Biochemist: The target is a DUF1330 domain-containing protein: MPSAYILANVEVTNAQQYEEYRRLSTVAMQKHGAEVCVRGGKVEVLEGDWSPKRVVLLRFPTTEQARAFYDSAEYQAARAARQGAAVMRMVLIEGV

The starting minibinder is: SPLERYARRAIERMVEEVLAKPEGERLEAMQALWLQLSDRLAEAILAERGDDFDEDDVNAADYYQTLFVRTLKRRLAEAAQ

Predicted complex (target, then binder):
Amino acid sequence: MPSAYILANVEVTNAQQYEEYRRLSTVAMQKHGAEVCVRGGKVEVLEGDWSPKRVVLLRFPTTEQARAFYDSAEYQAARAARQGAAVMRMVLIEGV
Amino acid sequence: SPLERYARRAIERMVEEVLAKPEGERLEAMQALWLQLSDRLAEAILAERGDDFDEDDVNAADYYQTLFVRTLKRRLAEAAQ
């Protein structure tokens, strides 16, 4: 089974509220086996007319585990806490 | 900065705490301390920044949590040589 990734591009619009999401999503990541590959690291655009602000890249052993993380009670609680605090663009990507 | 010094000292203490554990207990210890560090960083940043808390502070918190894991992985690799 190929690895799976969750990639998010985040524009934080209320940083104090977003911090609660960060804390709750940390719990969800831990519980559901996420490997944190990138979380808020410095971004340098090499090509293209775009400007990602905050990027998160998580790796999971399988697509099923990535889906389970996203659908989990822990992550859904984090999503609720995030409401109104960020513009989130998130995808699940099958690896090799 | 006072936050950077705080974070780096906390990371060093937590790394040493994991390394002091028997090998079979290290993963669980690292996982527990990773969550603890998240909470301590959030508290420290909010206490320092108050209403000035912004996206750069969010990124800084994530950076130090990541630095803990990277530092621990490096130390474990060196010990295995």

All structures and shifts in binding discussed here come from computation, not measurement.

How is a binder with isoleucine in place of Val58 and glutamate in place of Asp62 expected to compare with the start?

Structural biologist: Binding is likely comparable, so the start remains our baseline. Ile58 adds the target's Val12 to its contacts with Ala15 and Tyr18, and Glu62 keeps the salt bridges to target Arg22, Arg39 and Arg54. The binder's Trp34, however, loses some packing.

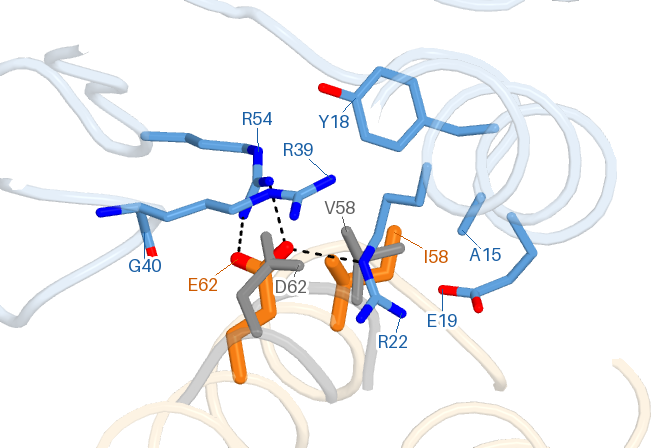
Isoleucine for Val58 and glutamate for Asp62, old side chains gray and new orange, with target residues including Tyr18, Arg22, Arg39 and Arg54 in blue. The close-ups each come from a single predicted structure, whose polar contacts are dashed; a bond that most other predictions lack is treated as absent in the text.

Biochemist: Is histidine in place of Gln31 deleterious?

Structural biologist: No, it is predicted to be neutral, and the baseline stands. Histidine still rests against target Gln30 and adds a hydrogen bond to it, while the binder's Gln65 loses its bond to target Arg39.

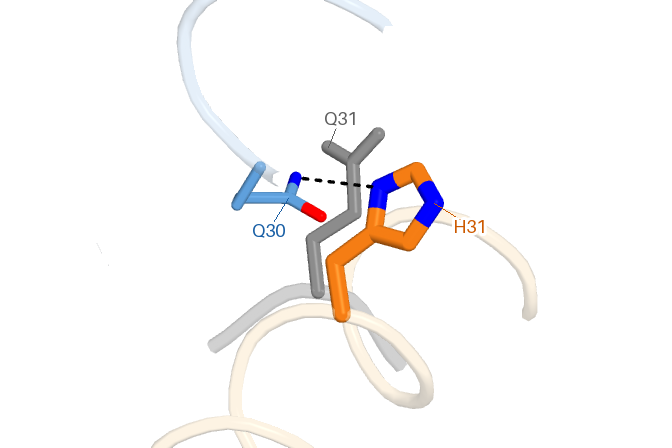
Histidine in place of Gln31, with target Gln30.

Biochemist: Does glutamate in place of Gln65 favour binding or disfavour it?

Structural biologist: It strongly favours predicted binding, and joins the baseline. Glutamine's hydrogen bonds to target Arg22 and Arg39 become salt bridges. The side chain is nearly the same size, so the benefit probably comes from setting a negative charge against these positive arginines.

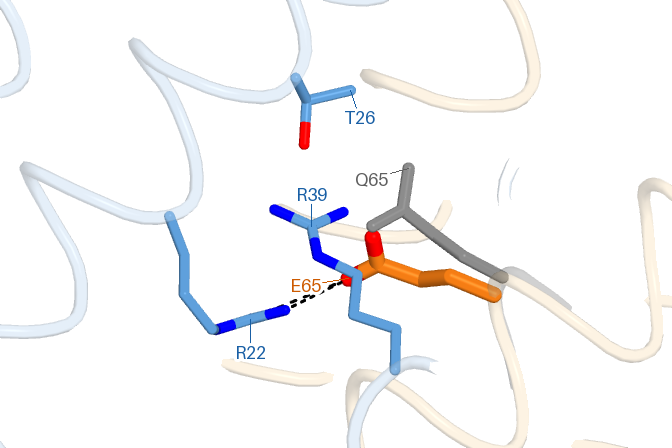
Glutamate in place of Gln65, with target Arg22, Thr26 and Arg39.

Biochemist: Is threonine in place of Gln31 a gain, a loss or neutral?

Structural biologist: A large predicted loss, so Gln31 stays. Threonine still touches target Gln30, but the hydrogen bond from the binder's backbone to that residue disappears. Short side chains that branch near the backbone suit helices poorly, which may disturb the geometry here.

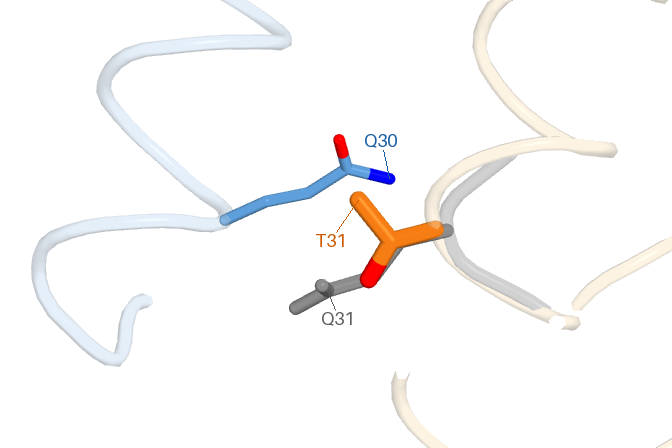
Threonine in place of Gln31, with target Gln30.

Biochemist: Would you expect lysine in place of Gln31, with phenylalanine in place of Ala42, to loosen the binder's hold?

Structural biologist: No, the modelled hold tightens, and both carry forward. On the binder's second helix, Lys31 keeps the contacts with target Gln30 and adds a hydrogen bond to its backbone. Phe42 lies against target Glu19, which alanine only grazes. Either change could be responsible.

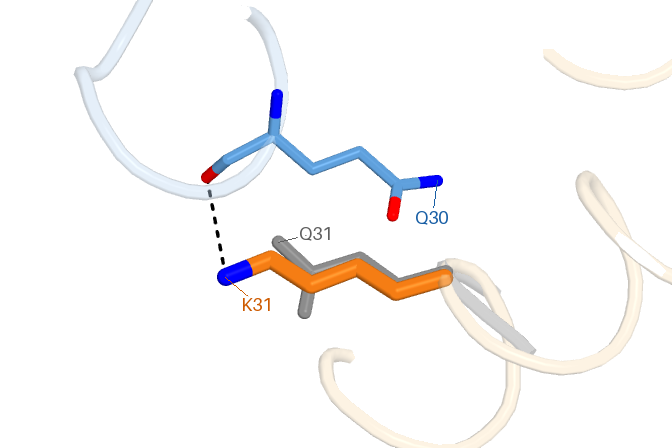
Lysine in place of Gln31, with target Gln30.

Biochemist: What is expected from arginine in place of Lys31, valine in place of Phe53 and proline in place of Glu55?

Structural biologist: Binding is likely much impaired, so none is kept. Arg31 preserves the bonds to target Gln30, and Pro55 still meets target Val12. In the binder's loop, Phe53 covers target Ala15, Gln16 and Glu19, whereas valine reaches only Ala15. That lost coverage is a plausible cause, though the changes aren't separated.

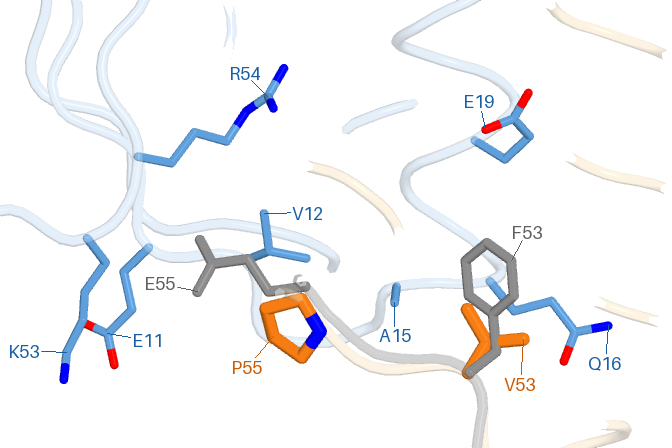
Proline for Glu55 and valine for Phe53, with target Val12, Ala15, Gln16 and Glu19.

Biochemist: Does isoleucine in place of Ala61 harm binding?

Structural biologist: No, it is predicted to help, and enters the baseline. From the binder's third helix, alanine scarcely reaches target Arg22, while isoleucine settles against both Arg22 and Glu19. It probably fills space beside the hydrocarbon portions of those charged side chains.

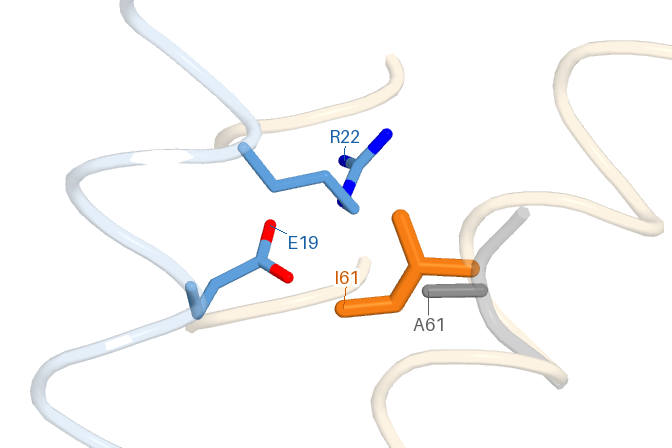
Isoleucine in place of Ala61, with target Glu19 and Arg22.

Biochemist: Is isoleucine in place of Lys31 favourable or unfavourable?

Structural biologist: Highly unfavourable in the prediction, so Lys31 remains. Isoleucine touches target Gln30 without the hydrogen bonds, and the binder's Leu35 and Ile61 lose some packing. As with threonine, this suggests that a residue branched near the backbone cannot sustain the bonding to Gln30.

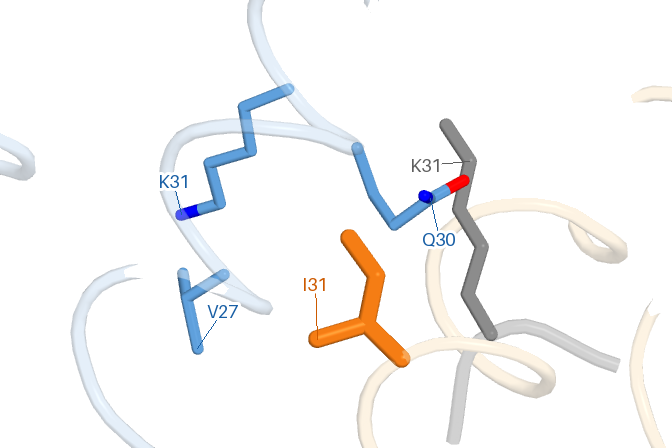
Isoleucine in place of binder Lys31, with the target's Val27, Gln30 and its own Lys31.

Biochemist: How would you label lysine in place of Glu65: gain, loss or neutral?

Structural biologist: A large computed loss, and Glu65 is retained. Glutamate pairs with target Arg22 and Arg39, whereas the lysine variant cannot be placed reliably on the target. Repulsion between lysine and those arginines is the natural inference.

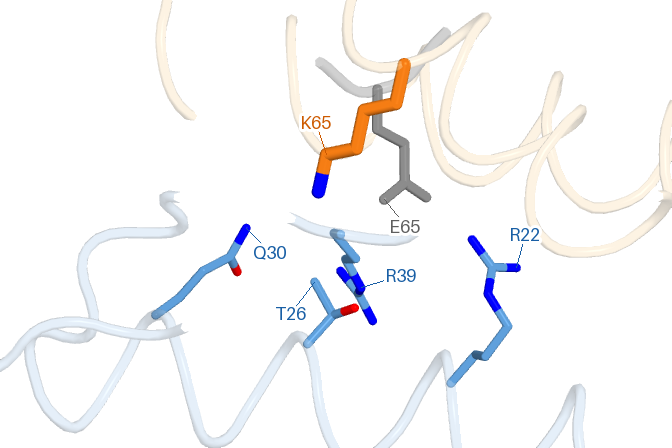
Lysine in place of Glu65, with target Arg22 and Arg39.

Biochemist: Would alanine in place of Leu35 weaken the hold?

Structural biologist: Yes, the predicted hold is far weaker, so leucine stays. Leu35 lies across Arg23, Thr26, Val27 and Gln30 on a target helix. With alanine, no dependable bound arrangement emerges, presumably because a methyl group cannot fill that space.

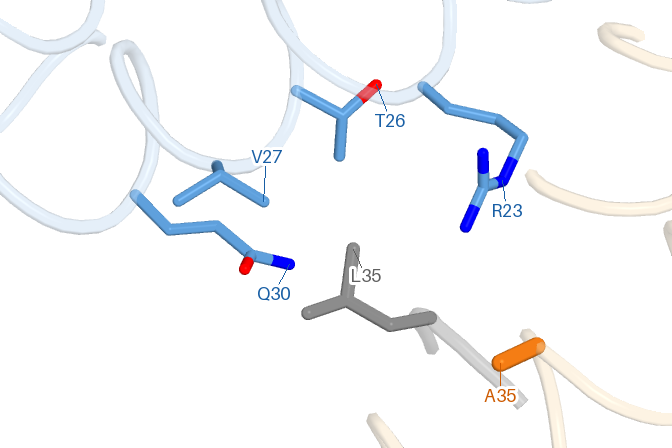
Alanine in place of Leu35, with target Arg23, Thr26, Val27 and Gln30.

Biochemist: How should tyrosine in place of Leu35, with glutamine in place of Asn59, compare with the baseline?

Structural biologist: Expected binding is much poorer, and neither is adopted. Tyr35 keeps target Arg23 and Val27 but loses Thr26 and Gln30, as does the binder's Trp34. Gln59 gives up asparagine's contact with target Gly40 and its hydrogen bond to target Arg54. Either replacement may be too large for its site.

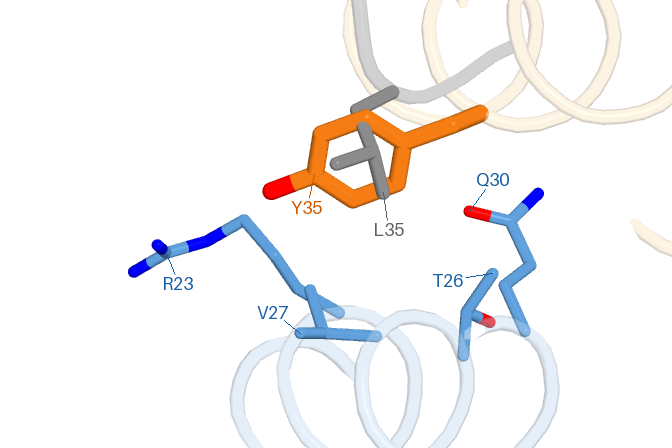
Tyrosine in place of Leu35, with target Arg23, Thr26, Val27 and Gln30.

Biochemist: Is glutamine in place of Ser38, with lysine in place of Val58, deleterious?

Structural biologist: Yes, severely so by prediction, and the baseline holds. Ser38 hydrogen-bonds to target Arg22 and Val58 sits against target Tyr18, but the variant's placement is too uncertain to assign contacts. Lysine might bring unwelcome positive charge near the target's arginines, or glutamine might crowd Arg22.

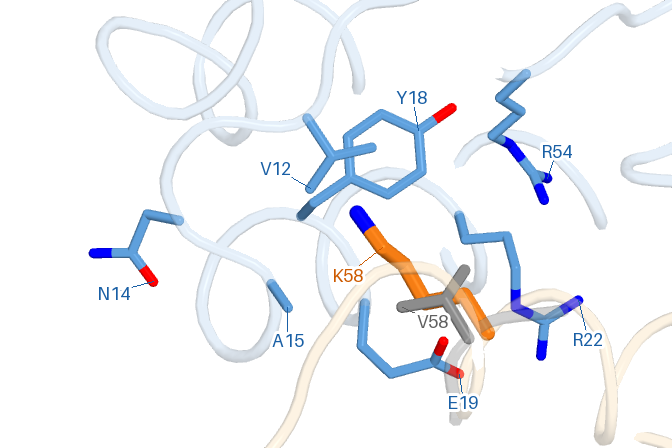
Lysine in place of Val58, laid onto the baseline's pose, with target Tyr18, Arg22 and Arg54.

Biochemist: Take glycine in place of Ser38, leucine in place of Val58 and valine in place of Leu72. Does that favour binding or disfavour it?

Structural biologist: It favours modelled binding, and all three carry forward. Leu58 extends beyond target Tyr18 to Val12, Ala15 and Glu19. Gly38 gives up the hydrogen bond to target Arg22, and position 72 has no consistent target contact before or after. Leucine's broader hydrophobic packing could explain the gain, but no variant isolates it.

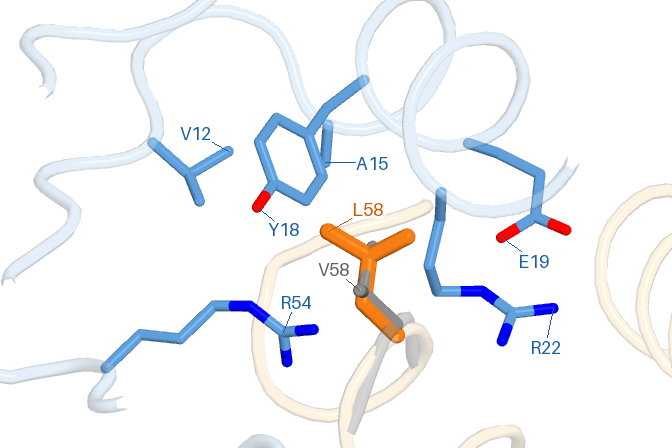
Leucine in place of Val58, with target Val12, Ala15, Tyr18 and Glu19.

Biochemist: Gain, loss or neutral for phenylalanine in place of Leu58?

Structural biologist: A predicted loss, so Leu58 stays. The ring keeps leucine's partners and also reaches target Arg22 and Arg54. However, binder Lys31 loses its bond to the backbone of target Gln30, and binder Asp39 approaches the similarly charged target Glu19. The extra bulk may shift the binder unfavourably.

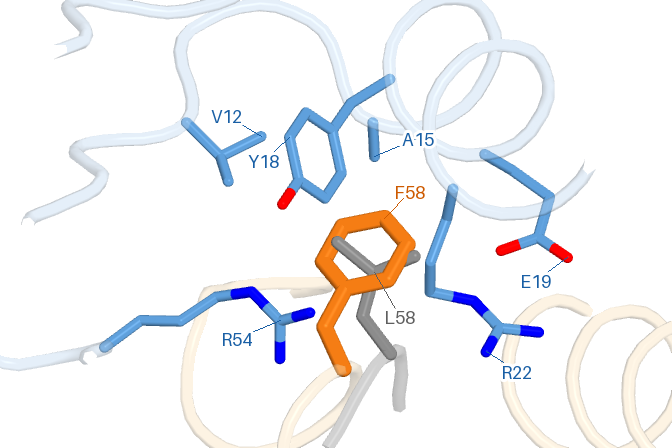
Phenylalanine in place of Leu58, with target Tyr18, Glu19, Arg22 and Arg54.

Biochemist: What do you expect from arginine in place of Met30, glutamate in place of Ala32 and glutamine in place of Glu65?

Structural biologist: Binding is likely greatly impaired, leaving the baseline unchanged. Binder positions 30 and 32 make no lasting target contact in either form. Gln65 trades the salt bridges for a hydrogen bond to target Arg22, and binder Lys31 loses its bonds to target Gln30. This fits a need for negative charge at 65, though the other changes may contribute.

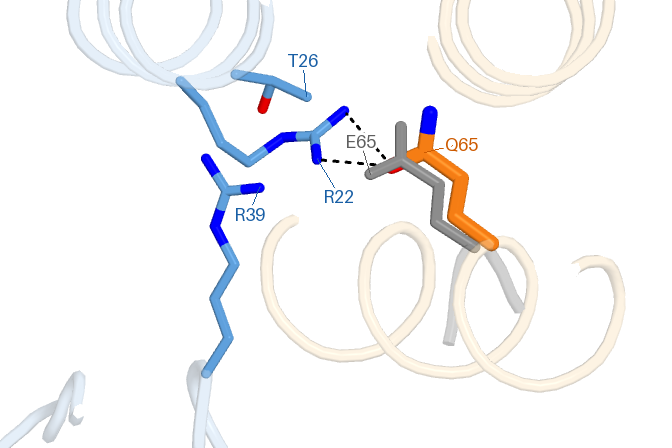
Glutamine in place of Glu65, with target Arg22, Thr26 and Arg39.

Biochemist: Would glutamate in place of Trp34 loosen the hold?

Structural biologist: No, the computed hold is about the same, and the baseline keeps Trp34. Tryptophan's packing against target Thr26, Gln30 and Val36 gives way to a hydrogen bond with Gln30, while binder Asn59 gains one to the backbone of target Gly40. These polar contacts may offset the missing ring.

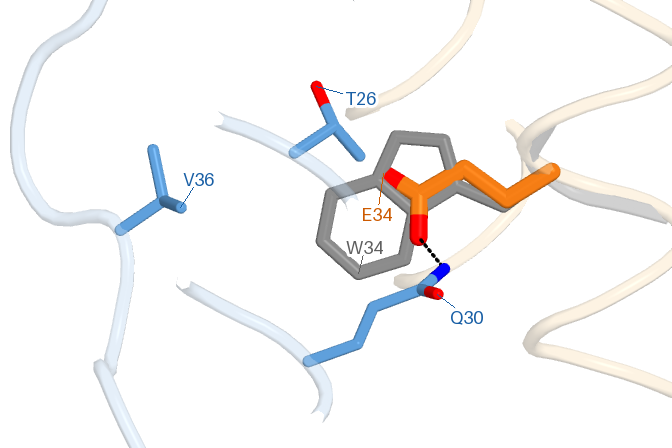
Glutamate in place of Trp34, with target Thr26, Gln30 and Val36.

Biochemist: Which design is best overall?

Structural biologist: The one carrying Lys31, Gly38, Phe42, Leu58, Ile61, Glu65 and Val72. It is predicted to bind far better than the start, with a confidently modelled interface.

Its sequence is: SPLERYARRAIERMVEEVLAKPEGERLEAMKALWLQLGDRLFEAILAERGDDFDEDDLNAIDYYETLFVRTVKRRLAEAAQ

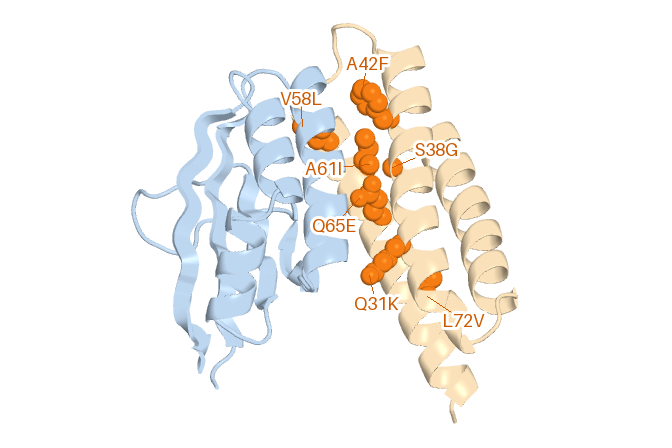
The final complex, target pale blue and binder pale orange, with side chains that differ from the start as orange spheres.

Biochemist: What does this target want from a binder?

Structural biologist: Most clearly, the predictions favour acidic side chains facing its arginines: glutamate at binder position 65 for target Arg22 and Arg39, and aspartate or apparently glutamate at 62, which also reaches target Arg54.

They also favour medium-sized hydrophobic residues along the target's helical face: the binder's Leu35, Ile61 and probably Leu58. Its Phe42, Phe53 and Asn59 look useful too, though that evidence comes from combined changes. Binder position 31 suits a polar residue, such as lysine, that maintains hydrogen bonding to target Gln30, while 34 accepts tryptophan or glutamate.

The predictions argue against lysine or glutamine at binder position 65, threonine or isoleucine at 31, and alanine at 35. They also caution against bulk for its own sake: phenylalanine at 58 touches more of the target than leucine does, yet is expected to bind less well.